The target is the molybdopterin synthase sulfur carrier subunit from Blastopirellula.

Target sequence: MARNNPMQIIIPTSLRSSAEGNSDIDVDAASVAEALEKAFVQFPDLKHSLMDDAGMLRSHINLFVNDRNIRNLDGDATKLGAGDELLILGALAGG

Starting antibody Fv, numbered sequentially along each chain: VH: DVQLQESGPSLVKPSQTLSLTCSVTGDSVEYGKWSWIRKFPGNRLEYMGYVRIGDMTYYNPSLKSRISITRDTSKNQYYLDLNSVTTEDTATYYCANLRPGYWGQGTLVTVSA VL: DIVLTQSPATLSVTPGNSVSLSCRASQSVRARLHWYQQKSHESPRLLIKAASNRASGIPSRFSGSGSGTDFTLSINSVETEDFGMYFCQQSRSLPPTFGGGTKLEIK

The predicted pose of the binder on its target:
Amino acid sequence: MARNNPMQIIIPTSLRSSAEGNSDIDVDAASVAEALEKAFVQFPDLKHSLMDDAGMLRSHINLFVNDRNIRNLDGDATKLGAGDELLILGALAGG
Amino acid sequence: DVQLQESGPSLVKPSQTLSLTCSVTGDSVEYGKWSWIRKFPGNRLEYMGYVRIGDMTYYNPSLKSRISITRDTSKNQYYLDLNSVTTEDTATYYCANLRPGYWGQGTLVTVSA
Amino acid sequence: DIVLTQSPATLSVTPGNSVSLSCRASQSVRARLHWYQQKSHESPRLLIKAASNRASGIPSRFSGSGSGTDFTLSINSVETEDFGMYFCQQSRSLPPTFGGGTKLEIK
Repeated sequence: MARNNPMQIIIPTSLRSSAEGNSDIDVDAASVAEALEKAFVQFPDLKHSLMDDAGMLRSHINLFVNDRNIRNLDGDATKLGAGDELLILGALAGG
Repeated sequence: DVQLQESGPSLVKPSQTLSLTCSVTGDSVEYGKWSWIRKFPGNRLEYMGYVRIGDMTYYNPSLKSRISITRDTSKNQYYLDLNSVTTEDTATYYCANLRPGYWGQGTLVTVSA
Repeated sequence: DIVLTQSPATLSVTPGNSVSLSCRASQSVRARLHWYQQKSHESPRLLIKAASNRASGIPSRFSGSGSGTDFTLSINSVETEDFGMYFCQQSRSLPPTFGGGTKLEIK
């Protein structure tokens, strides 16, 4: 049941309005999928900003675990440990 | 096994630029936050800044734009340049990656006429 | 900048006894507080990450607790190899900042 895997999700400036202005979010998560799920529970508008109607990550959004693109790891199944950072990078400014 | 090793001068004159190199083995400087941290006489630690993916940087405002941190991924090294040094910059300089907590051995740099 | 205040500055202990070291933050760092050990002439060694998570290879006699502003490093049954300097570091706000340290010495 309970884990102690506190990790940080970094919200880029262009998406902060979807996270109530927060620049970062703390969640307790052991995978990228779990981290996103918990973030979307806290900030439903963030889900709309990151995911398309089919539930897939929007094509211009990239996710990095400790600066490694999850496409070069295990994707959404990428494991997370305490103190890890999930960085969200989105479209260039003006989107 | 990740190892960080500082190299550079141990003595620098006031007003000069302090330039240090960190050589990294066991991991790539392409990924992560590659940092410089210094310890002053009296054991106070100061985080100086980092370079990370995309050559994005952070610099401690206390250094007032005197600092530059760069990397060379082909050599697996990253660098500190600290301009216009004074005797107050005398410290032990560490390269570090705080996630997951790797530190070099540290190098003492004395700023003296 | 977030100020980290460590107490006591020096802690004298007989090997085999247990100790607690305090780190207090000037504002909440959530759980983003880390503990390091540094012995003379050595680089810092990460002990505890994110308040309570032991780093790889750290003996179970080291434990961390706390959140927000009030944090404790506990060493159960201190061994002679444990003497040295201990400091906390926060990663909640830039710049990361460090406590002034607690020196653990033999009584």

All structures and outcomes here are computed predictions, and none has been checked by experiment.

What happens with VH G32N and VL N53Y together? The glycine makes a backbone hydrogen bond to target D67, and the asparagine rests against target A82.

Prediction: Binding is expected to be about the same, so the starting design remains the incumbent, the best so far. VH N32 only grazes target N66, D67 and R68. VL Y53 lies against target N4 and P6, but VL S52 loses its hydrogen bond to N4. Gains and losses may cancel.

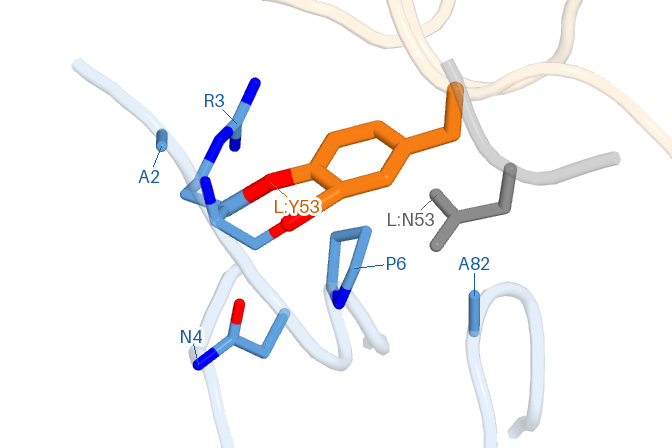
VL N53Y near target A2, R3, N4, P6 and A82, with the old side chain gray, the new one orange and target residues blue. Throughout, dashed lines are the polar contacts of just the one model drawn; the description keeps to bonds found in a majority of the models.

How about VH Y31E with VL R32N? The tyrosine leans on target D67 and R68, while the arginine touches target Q8 and forms salt bridges with D24 and D26.

Prediction: This is expected to be a comparable binder, and the incumbent stays. Both new residues barely reach the target, and the pose shifts. Fresh contacts, including VH M56 with target L89 and VL R92 with target D26, may compensate.

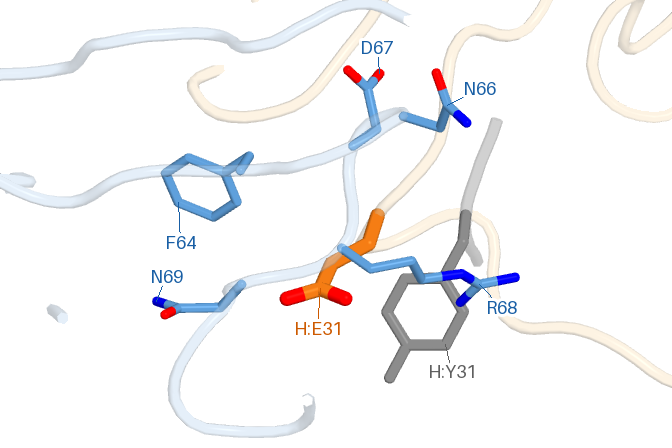
VH Y31E beside target F64 and N66 through N69.

What follows from VH K33E and VL N53S? The lysine forms a salt bridge with target E85, and the asparagine contacts target A82.

Prediction: Expected binding hardly moves, and neither substitution is kept. VH E33 puts a negative charge near target E85, and VL S53 only brushes target A82. The contacts do not explain why this apparent repulsion is tolerated.

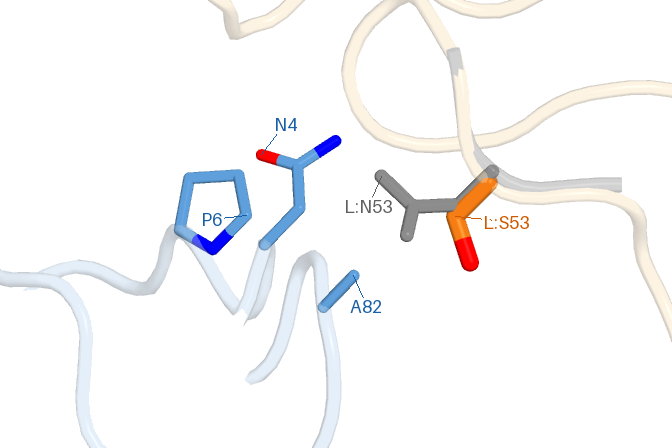
VL N53S with target N4, P6 and A82.

What does VL R30F do? This CDR-L1 arginine forms salt bridges with D24 and D26 on a target strand.

Prediction: The variant is expected to be a weaker binder and is set aside. The ring meets target D26 but cannot pair with its charge, and VL R32 also loses its bridge to target D24. A new bridge from VL R92 to D26 apparently does not cover these losses.

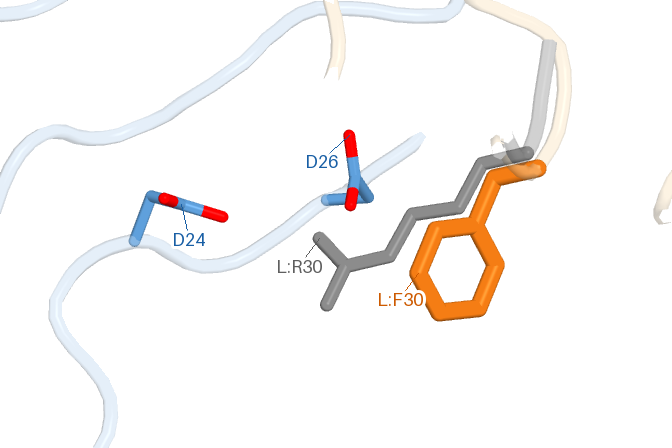
VL R30F facing target D24 and D26.

What if CDR-H1 takes both VH Y31H and VH G32K? The tyrosine packs against target D67 and R68, and the glycine has its backbone bond to D67.

Prediction: A weaker binder is expected, so the incumbent holds. The model cannot place this variant reliably, which leaves no contacts to explain the result.

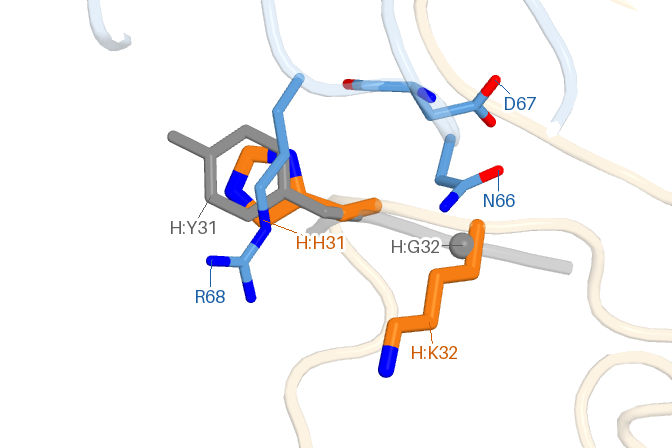
VH Y31H and VH G32K near target N66, D67 and R68.

Where do VH G54F and VL N53H lead? The glycine, in CDR-H2, has no consistent target contact, while the asparagine, in CDR-L2, touches target A82.

Prediction: This is expected to be a stronger binder, and it becomes the incumbent. VH F54 settles against target F64 and L89, plausibly burying hydrophobic surface. VL H53 contacts target N4, P6 and A82 and hydrogen-bonds to the N4 backbone, while VL S52 loses its bond to that residue. Either substitution, or both, could supply the gain.

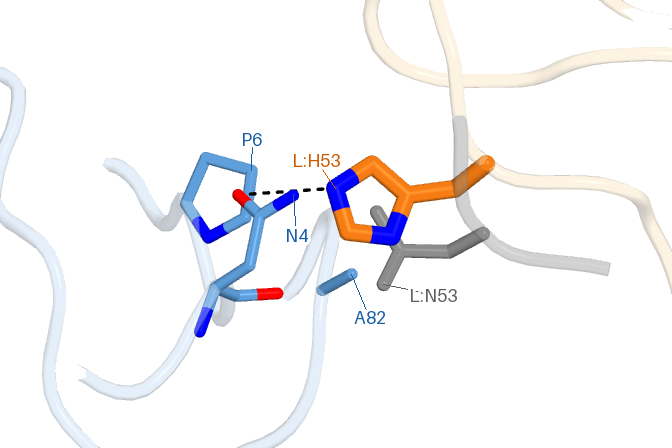
VL N53H among target N4, P6 and A82.

What comes of adding VH G32D and VL R32H? The glycine makes the backbone bond to target D67, and the arginine contacts target Q8 while pairing with D24 and D26.

Prediction: Expected binding strengthens, and both substitutions carry forward. VH D32 keeps the backbone bond. VL H32 fits against target Q8 and D26, with a hydrogen bond to D26 in place of the salt bridges. A compact ring may suit this spot, though the trial cannot separate the two effects.

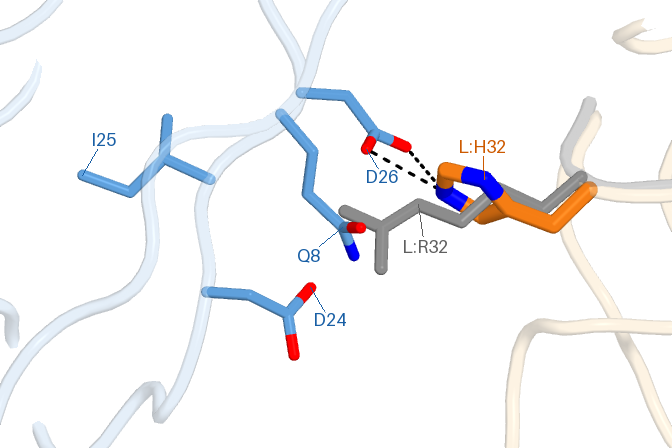
VL R32H alongside target Q8, D24, I25 and D26.

How does VH R52K fare? This CDR-H2 arginine forms salt bridges with both target D67 and E85.

Prediction: It is expected to be a far weaker binder and is dropped. Lysine keeps only the D67 bridge. VH I53 loses its backbone bond to target D67, and both it and VH F54 leave target F64. Arginine's broad guanidinium group probably spans the two acids and steadies the loop in a way that a single amine cannot.

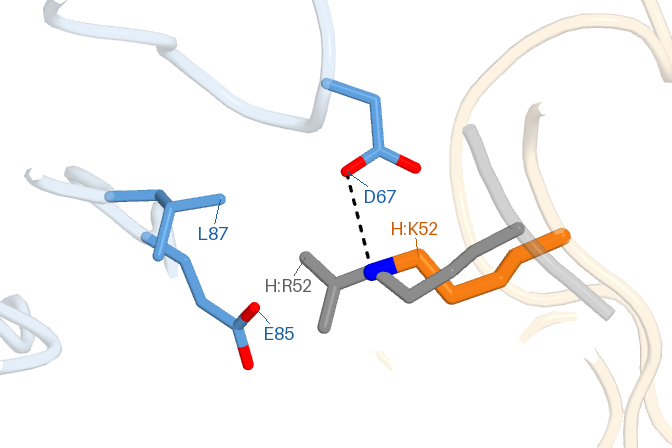
VH R52K with target D67, E85 and L87.

What about VH Y31M, replacing the ring that lies against target D67 and R68?

Prediction: Similar binding is expected, and the incumbent keeps its tyrosine. Methionine covers the same two residues, suggesting that this packing needs no aromatic ring. A salt bridge from VH R99 to target D84 disappears, while VL H32 gains contact with target P6 and M7, and VL R92 gains a backbone bond to target Q8.

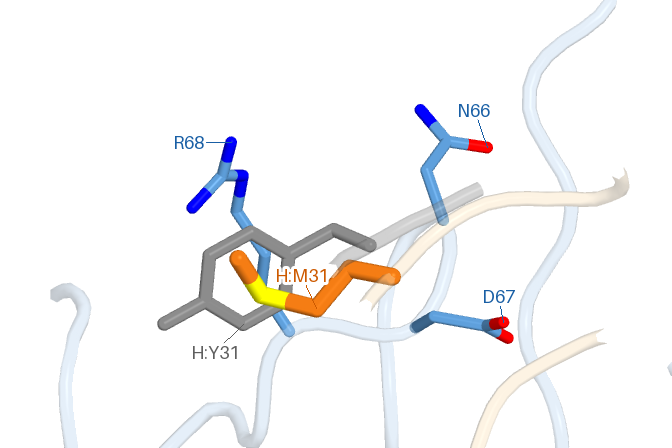
VH Y31M next to target N66, D67 and R68.

What is the effect of VH D32N? The aspartate makes a backbone hydrogen bond to target D67.

Prediction: The amide version is expected to be a weaker binder, so aspartate stays. The backbone bond survives, but VH R99 loses its bridge to target D84. That loss is tolerated in the previous trial, so it is an incomplete explanation. Since the two side chains are similar in size, the charge probably helps in this setting.

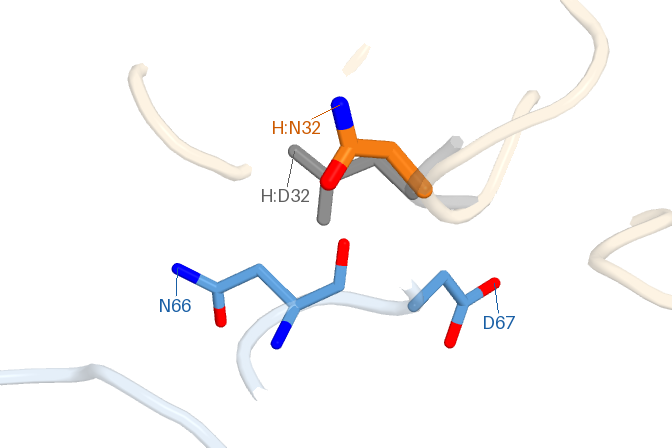
VH D32N beside target N66 and D67.

How do VH Y31K and VL R92Y play out? The tyrosine contacts target D67 and R68, and the CDR-L3 arginine pairs with target D24.

Prediction: A much weaker binder is expected, and the incumbent stands. VH K31 retains the packing but brings positive charge close to target R68. VL Y92 touches target D26 and makes a backbone bond to Q8, giving up the D24 bridge. Repulsion and lost charge pairing could both contribute.

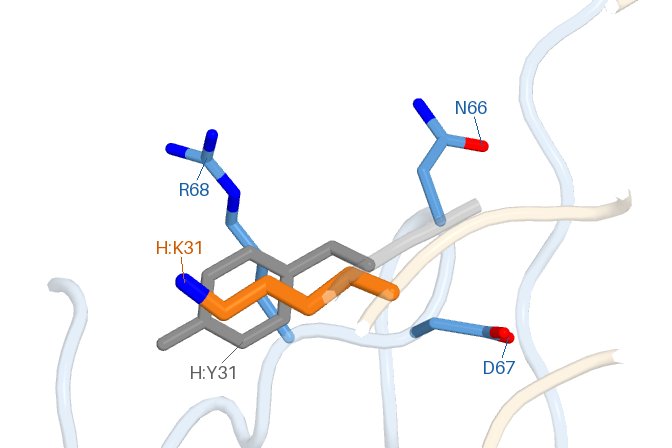
VH Y31K near target N66, D67 and R68.

What does VL R30F do in the present incumbent? The arginine still forms salt bridges with target D24 and D26.

Prediction: This time the result is expected to be a stronger binder, and it takes over as incumbent. VL F30 rests on target D26, VL H32 reaches target P6 and M7, and VL R92 adds a backbone bond to target Q8. The same substitution weakens predicted binding in the starting design, so context matters. Having histidine nearby at VL 32 may make the difference, although three other positions have also changed.

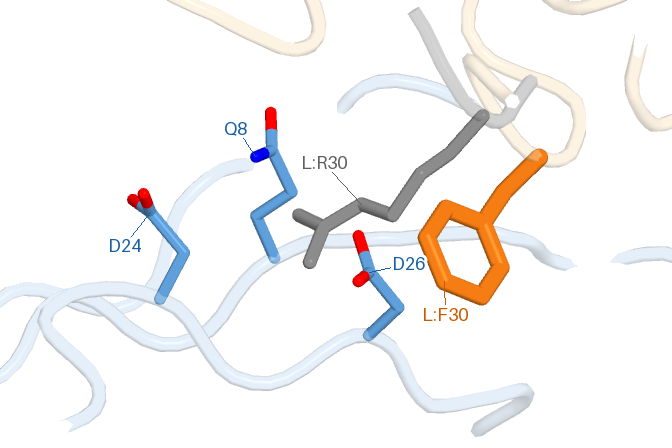
VL R30F with target Q8, D24 and D26.

What happens with VH Y31H and VH D32T? The tyrosine sits against target D67 and R68, and the aspartate holds the backbone bond to D67.

Prediction: Expected binding weakens, and neither is adopted. VH H31 retains only target R68, and VH T32 merely skims target N66 and D67. The looser hold on D67 may outweigh new contacts, including a salt bridge from VH D27 to target R68.

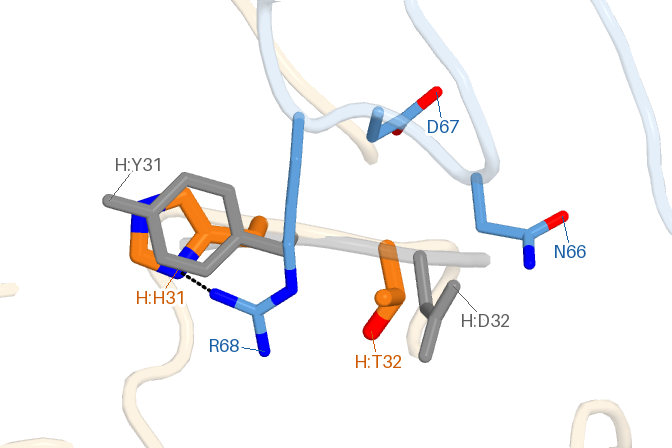
VH Y31H and VH D32T beside target N66, D67 and R68.

What if VL F30R and VL H32R return CDR-L1 to its starting sequence? The phenylalanine touches target D26, while the histidine lies along target P6, M7 and Q8 and hydrogen-bonds to D26.

Prediction: This is expected to be a weaker binder, so both rings stay. Each arginine bridges to target D24 and D26, but VL A31 leaves target P6 and VL R92 loses its backbone bond to target Q8. Close fit along that strand seems to be worth more here than extra charge pairs.

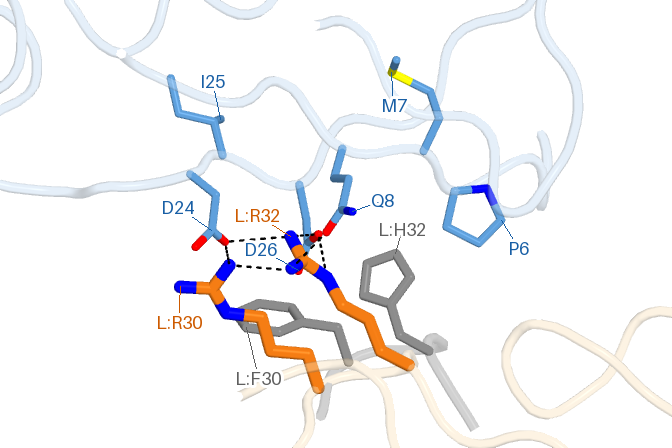
VL F30R and VL H32R near target P6 through Q8 and D24 through D26.

What results from VH D27E with VH R52L? The aspartate scarcely reaches target R68, and the arginine bridges target D67 and E85.

Prediction: The pair is expected to give a far weaker binder, leaving the incumbent in place. VH E27 forms a salt bridge with target R68 and VH L52 meets target F64, but the pose shifts and VH Y31 and VH D32 lose their hold on target D67. Given the lysine result, losing arginine is the likelier cause, though this trial does not isolate it.

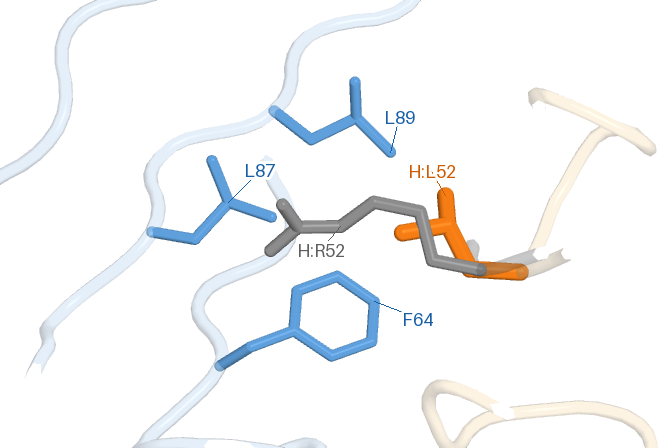
VH R52L near target F64, L87 and L89, with the old binder laid onto the new pose.

The best design overall carries VH G32D, VH G54F, VL R30F, VL R32H and VL N53H. Its interface is modelled with confidence, and it is expected to be a far stronger binder than the start.

Final design: VH: DVQLQESGPSLVKPSQTLSLTCSVTGDSVEYDKWSWIRKFPGNRLEYMGYVRIFDMTYYNPSLKSRISITRDTSKNQYYLDLNSVTTEDTATYYCANLRPGYWGQGTLVTVSA VL: DIVLTQSPATLSVTPGNSVSLSCRASQSVFAHLHWYQQKSHESPRLLIKAASHRASGIPSRFSGSGSGTDFTLSINSVETEDFGMYFCQQSRSLPPTFGGGTKLEIK

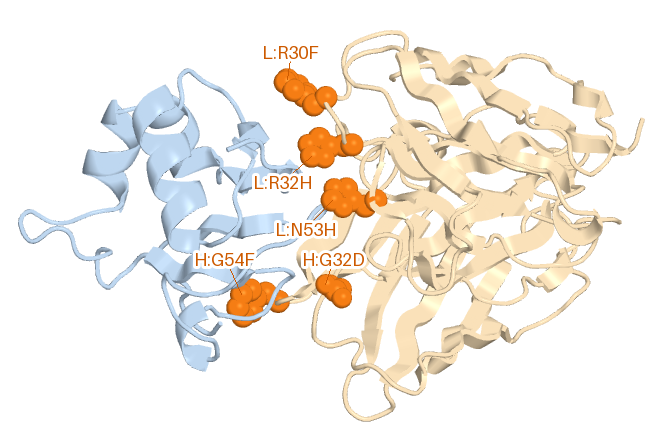
The final complex, with the target pale blue, the binder pale orange and side chains that differ from the start as orange spheres.

What, then, does this target want? The predictions most clearly favor arginine at VH 52, spanning target D67 and E85. Around it they favor an uncharged packing residue, tyrosine or methionine, at VH 31, and aspartate over asparagine at VH 32. Hydrophobic VH I53 and VH F54 cover the target patch around F64 and L89, and VL H53 engages target N4 and A82, though none is tested alone.

Along target P6 to Q8 and D26, the predictions favor VL F30 in the company of VL H32, with VL R92 supplying the charge for target D24 and D26. They disfavor replacing VH R52, even with lysine, and combinations that put lysine or histidine at VH 31. Salt bridges are not equally valuable: the one from VH K33 appears dispensable in the starting design, and filling CDR-L1 with arginines appears to cost close packing.